User: What am I looking at, and how does the binder sit?
The target, an Alphaproteobacteria PaaI family thioesterase: MQTDPDIIALGYEPDLSPVDPYEVLIGPFYARPEPEGDYSYAFRVGEQHTNVNEIAHGGMLMSFADSVVANAAFAANDGMPAVTLSMNTTFLAPGRIGDLVECRPRLVRKTREIIFVDADFQARGEILLTVKSLWKVIRLRKAQAAV
The starting 73-residue minibinder: MRRVRIDDLDLDMEIDEEELRPGDYYSVDGIFDDIDVVVFVKFDDDGNIEEIILSQKRNGRWYYEYIDVEDED

Model: Binder strands 2 and 3 pair with the target's tail, between Arg139 and Ala146. Strands 4 to 6 cover target Phe74 and the Gly79–Pro81 loop. All structures and binding effects here are computed, not measured. Each mutant faces the incumbent, the best design so far.

User: True or false: asparagine in place of Asp12, threonine in place of Ser27 and tyrosine in place of Phe40 weaken binding.

Model: True, predicted binding is far weaker, with no reliable pose. Asp12 and Ser27 pair with the target's backbone, while Phe40 contacts target Gly79, Met80 and Leu140. That greasy patch may dislike a hydroxyl, but no substitution is isolated.

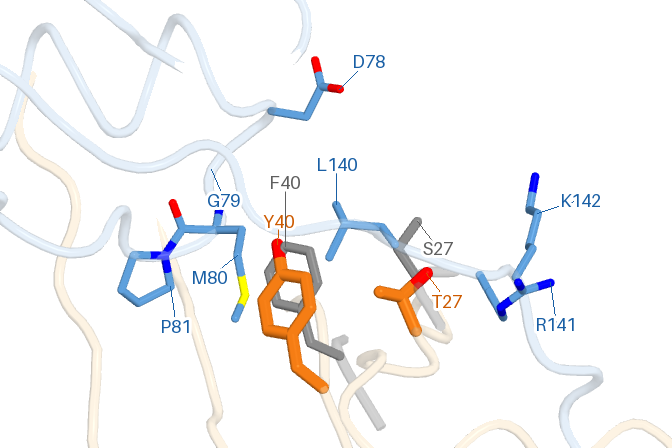
Positions 27 and 40 near target Met80, Leu140 and Arg141, with old side chains gray, new ones orange and target residues blue. Here and below, any dashes link polar atoms that lie close in one sampled model; the text counts only contacts that most of the models share.

User: Is a mutant with aspartate in place of Glu19 and alanine in place of both Val28 and Val38 worth pursuing?

Model: Not for binding; the prediction is about unchanged. Position 28 trades packing on target Ala145 for grazing Ala143, and the other two contribute little contact either way.

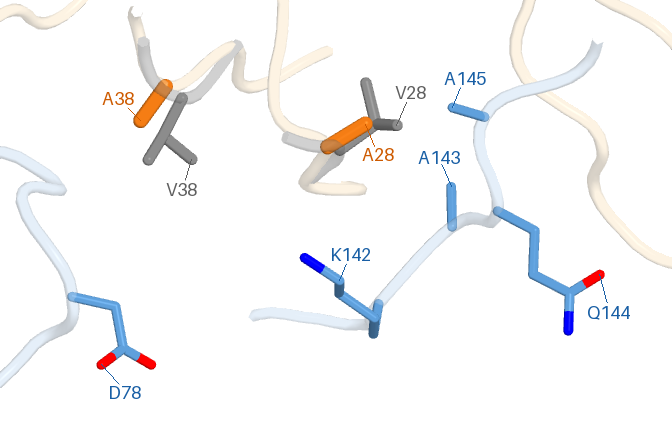
Alanines at 28 and 38, with target Asp78, Ala143 and Ala145.

User: Could threonine in place of Ile53, valine in place of Ser55 and aspartate in place of Arg58 tighten the hold?

Model: No, the modelled hold is far looser, without a dependable pose. The originals pack against target Pro81, hydrogen-bond to Gly79 and form a salt bridge with Asp15, respectively. Any of those losses could matter.

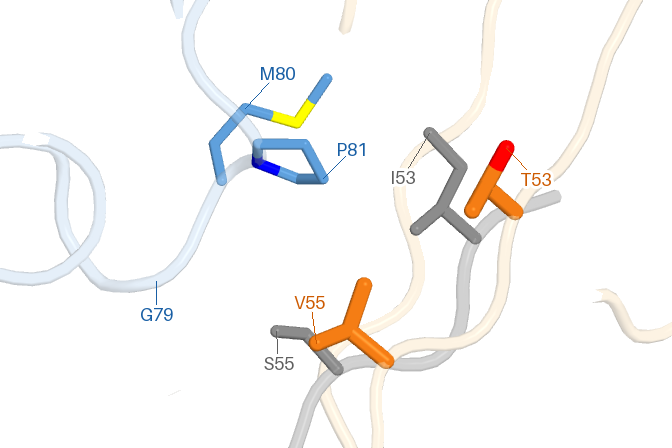
Thr53 and Val55, overlaid on the incumbent's pose near target Gly79 and Pro81.

User: Rank glutamine in place of Trp62 against the incumbent.

Model: The incumbent is predicted to bind more strongly. Glutamine keeps target Phe74 and Gly79 but loses Asn71 and Ala75, suggesting this surface needs the broad ring.

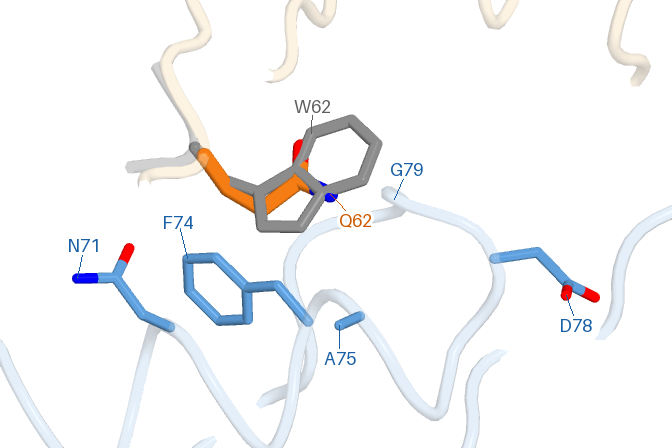
Glutamine at 62, with target Asn71, Phe74 and Ala75.

User: What is the impact of tyrosine in place of Asp24, methionine in place of Lys57 and aspartate in place of Asn59?

Model: Predicted strength drops sharply, and no trustworthy pose emerges. Asp24's salt bridges to target Arg139 and Arg141 may be missed, but Lys57 contacts target Tyr39 and Asn59 bonds to Glu13, so blame is uncertain.

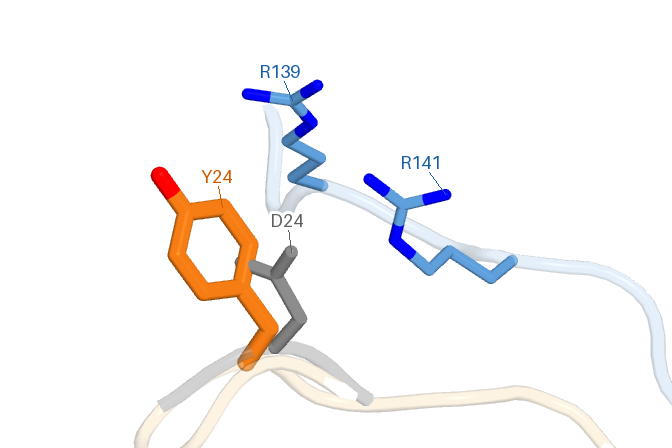
Tyr24, overlaid on the incumbent's pose beside target Arg139 and Arg141.

User: True or false: methionine in place of Ile53, with leucine in place of both Arg61 and Tyr63, weakens binding.

Model: True, it is predicted weaker. Met53 adds target Met80, but position 61 loses its salt bridge to target Glu23, and position 63 its hydrogen bond to Asp15. Those polar losses plausibly outweigh the extra packing.

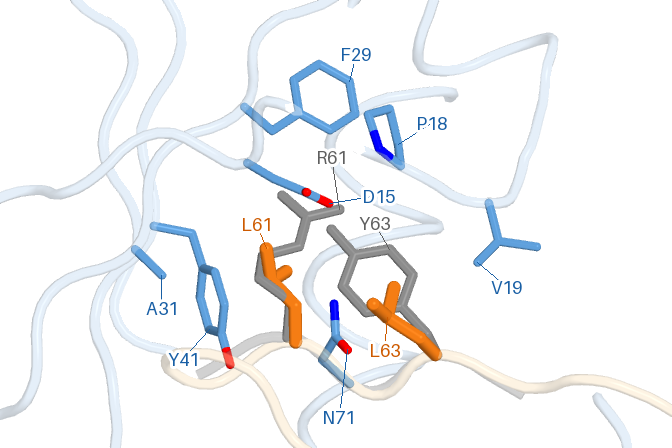
Leucines at 61 and 63, with target Asp15, Val19 and Tyr41.

User: Is aspartate in place of Tyr26 worth pursuing?

Model: No, it is expected to bind worse. A salt bridge replaces ring packing against target Arg141, apparently a poor trade at this position.

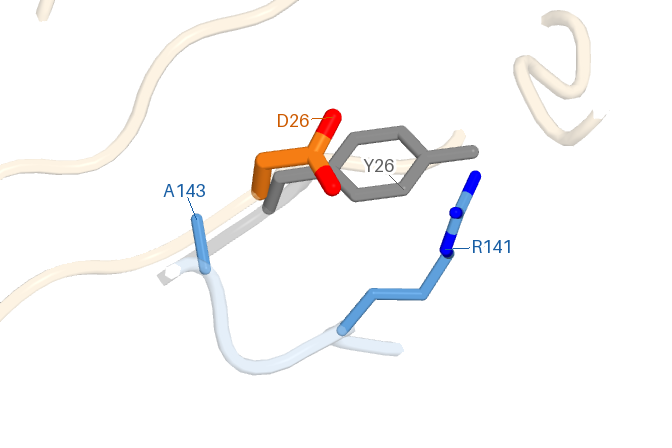
Aspartate at 26, with target Arg141 and Ala143.

User: Could serine in place of Asp24, leucine in place of Ser55 and proline in place of Arg58 tighten the hold?

Model: No, the predicted hold is much looser, and the pose uncertain. These side chains cannot reproduce the salt bridges at 24 and 58 or the hydrogen bond to target Gly79, though their effects are inseparable.

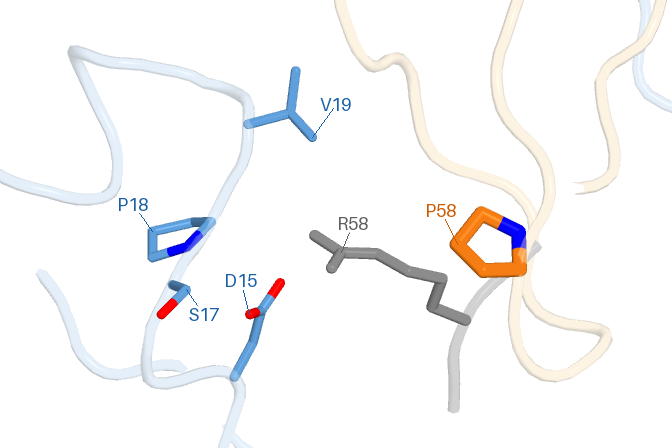
Pro58, overlaid on the incumbent's pose near target Asp15 and Ser17.

User: Which binds more strongly, the incumbent or lysine in place of Ser55?

Model: The incumbent, by a wide predicted margin. This substitution alone leaves no convincing pose. Serine's small hydroxyl probably suits a tight spot against target Gly79, consistent with the valine and leucine mutants.

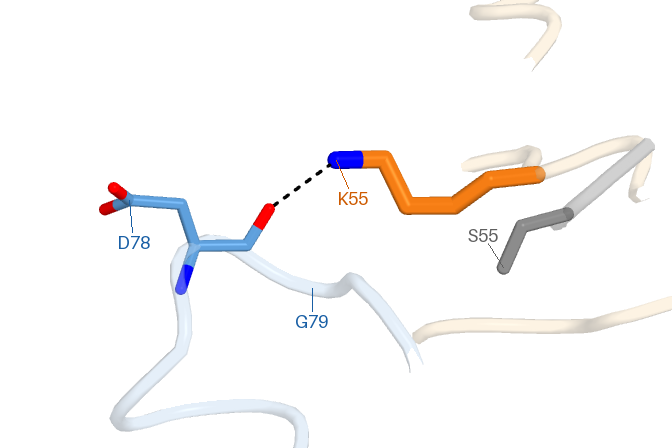
Lysine at 55, with target Asp78 and Gly79.

User: How does glutamate in place of Asp24 affect binding?

Model: Predicted strength increases, making this the incumbent. The longer acid keeps the salt bridge to target Arg141, while it and binder Tyr25 lose contacts with target Arg139. The contacts don't explain the gain.

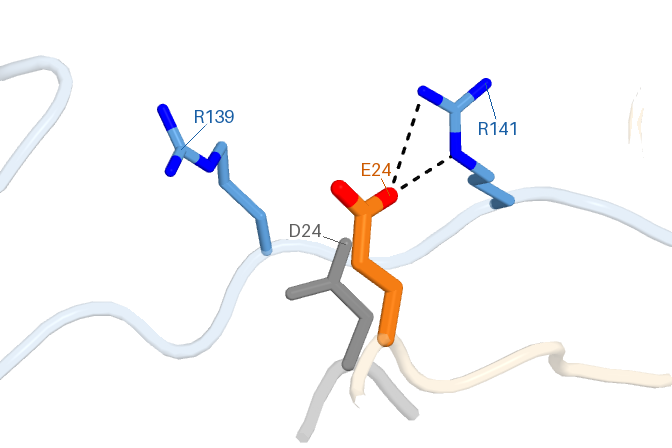
Glutamate at 24, with target Arg139 and Arg141.

User: True or false: leucine in place of Val28 weakens binding.

Model: False; computed binding barely shifts. Both pack against target Ala145, so Val28 stays.

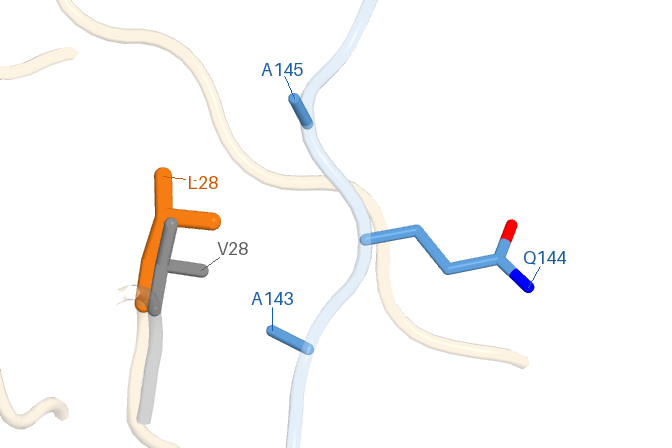
Leucine at 28, with target Ala143 and Ala145.

User: Is isoleucine in place of Asp12, with glycine in place of Arg21 and tryptophan in place of Tyr64, worth pursuing?

Model: Yes, it is predicted to bind better, and all three join the incumbent. Position 12 keeps target Ala146, and 64 keeps Phe74 and Pro81. Gly21 removes a positive charge beside target Arg141, which gains a salt bridge from binder Asp16 and backbone bonds from Glu18 and Glu19. Relieved repulsion is plausible, but no substitution earns individual credit.

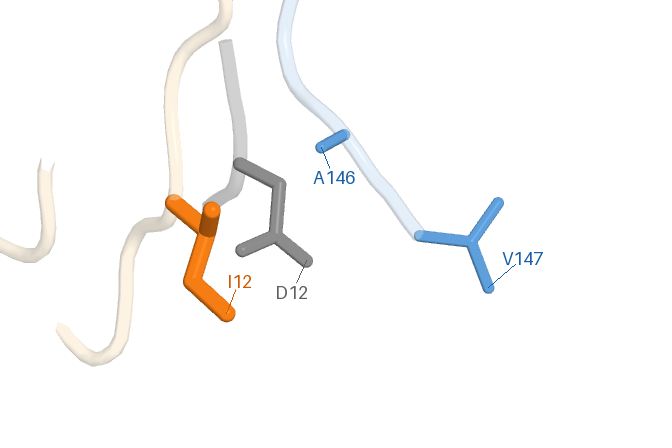
Isoleucine at 12, with target Ala146 and Val147.

User: Could aspartate in place of Glu14, alanine in place of Val28 and isoleucine in place of Gly60 tighten the hold?

Model: No, the computed hold is far looser, with no credible pose. Glu14 and Gly60 make backbone bonds to target Gln144 and Tyr41. Ala28 is tolerated in an earlier mutant, so suspicion falls on the other two.

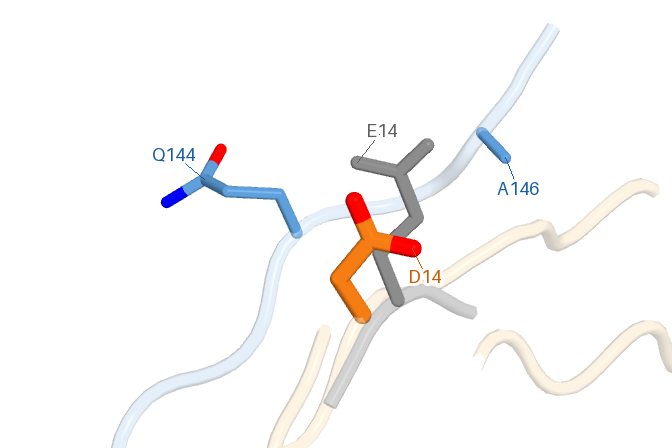
Asp14, overlaid on the incumbent's pose near target Gln144 and Ala146.

User: Rank leucine in place of Tyr25 against the incumbent.

Model: The incumbent is far stronger in the prediction. Leucine still contacts target Met80 and Ile138, but the backbone bond to Arg139 goes and the binder's loop rearranges around Arg141. The ring may brace this region.

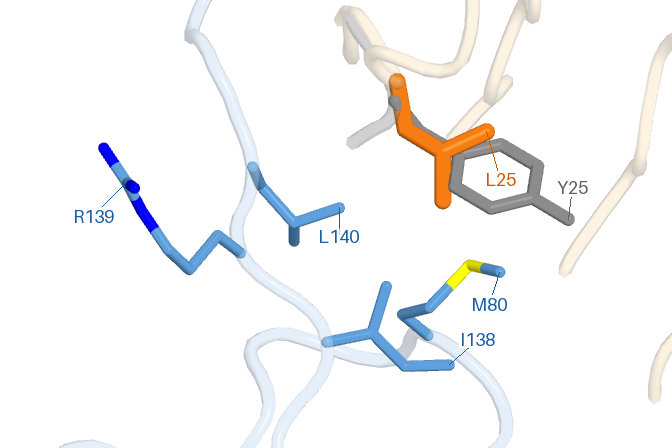
Leucine at 25, with target Met80, Ile138 and Arg139.

User: What does valine in place of Ser27 do to binding?

Model: Predicted strength is essentially unaffected. Valine adds packing on target Leu140 and Lys142, but the retained backbone bonds to Arg141 and Ala143 seem to matter more.

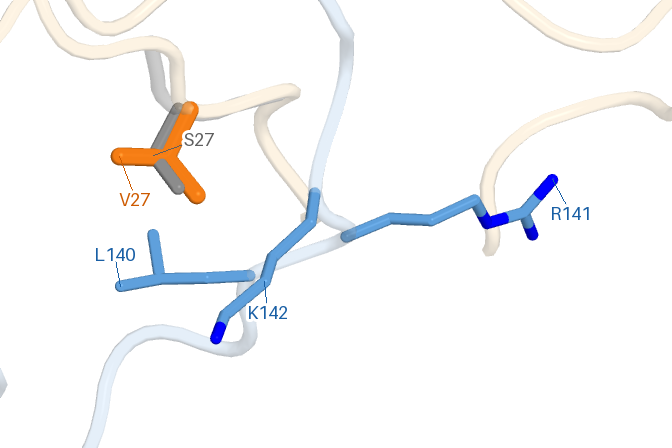
Valine at 27, with target Leu140, Arg141 and Lys142.

User: True or false: aspartate in place of Glu18 weakens binding.

Model: False; the prediction hardly moves. Both acids bond to target Arg141 through their backbone, which probably makes side-chain length unimportant.

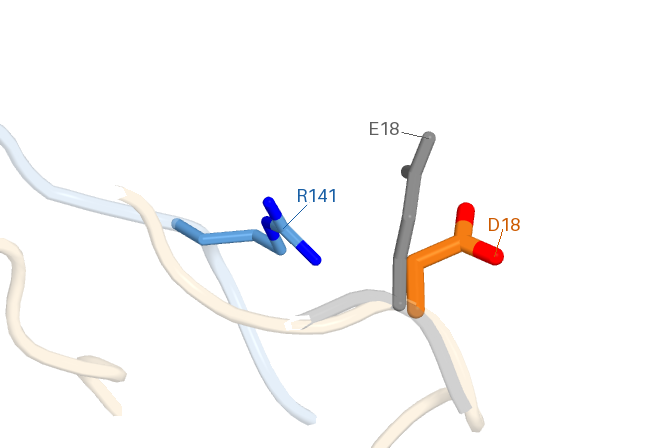
Aspartate at 18, with target Arg141.

User: Is methionine in place of Phe40 worth pursuing?

Model: No, modelled binding is much worse. Methionine keeps target Met80 and Leu140 but swaps Gly79 for Pro81, and several binder loop contacts with target Arg141 disappear. With the earlier tyrosine mutant, this suggests a preference for a flat, nonpolar ring.

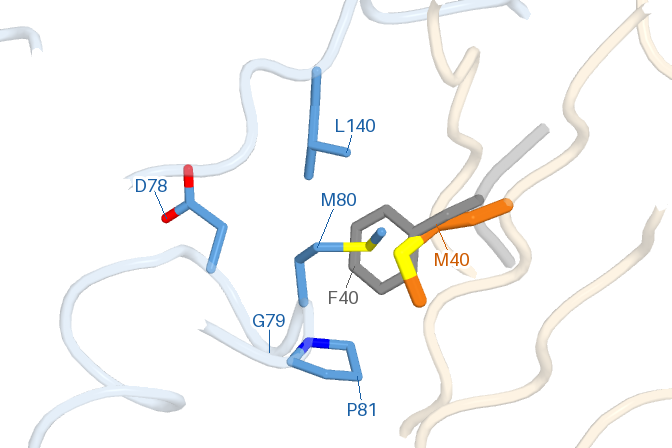
Methionine at 40, with target Gly79, Met80 and Leu140.

User: Could methionine in place of Ser27 tighten the hold?

Model: No, the expected hold stays similar. Backbone pairing persists and methionine reaches target Asp78 and Leu140, while binder Asp29 loses its salt bridge to target Lys142. Ser27 stays.

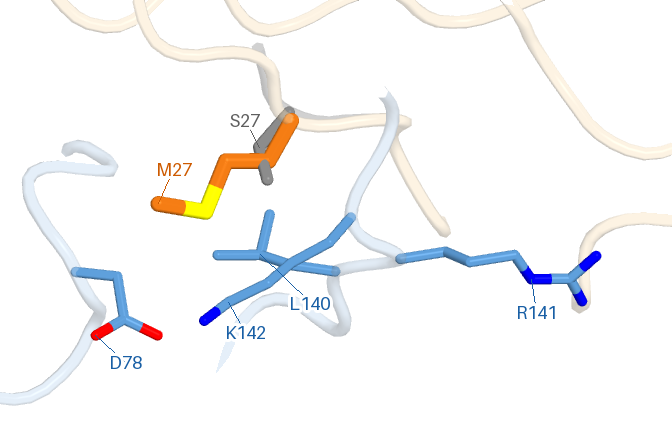
Methionine at 27, with target Asp78, Leu140 and Lys142.

User: Which design is best overall?

Model: The incumbent carrying Ile12, Gly21, Glu24 and Trp64, predicted to bind far better than the start, with a confident interface.
Its sequence: MRRVRIDDLDLIMEIDEEELGPGEYYSVDGIFDDIDVVVFVKFDDDGNIEEIILSQKRNGRWYWEYIDVEDED

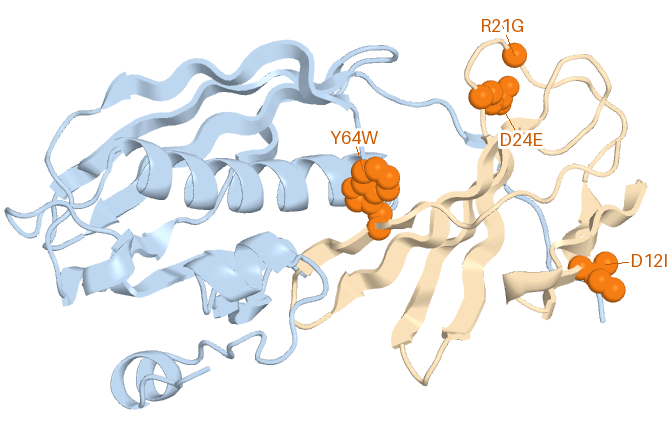
The final complex, with the target pale blue, the binder pale orange and side chains differing from the start as orange spheres.

User: What does this target want from a binder?

Model: The predictions favor backbone pairing with its tail through binder positions 12, 14, 25 and 27, with latitude in the side chains at 27 and 28. Around target Arg141, they favor Glu24, an acidic binder loop and Tyr26's ring, and probably no competing positive charge.

Binder Tyr25, Phe40 and Trp62 supply aromatic packing around target Met80 and Phe74, and Ser55 a small hydrogen-bond donor for target Gly79. Less certainly, binder Arg61 and Tyr63 are worth keeping for target Glu23 and Asp15. Avoid enlarging Ser55 or giving up the rings at 25, 26, 40 and 62, even for a new salt bridge.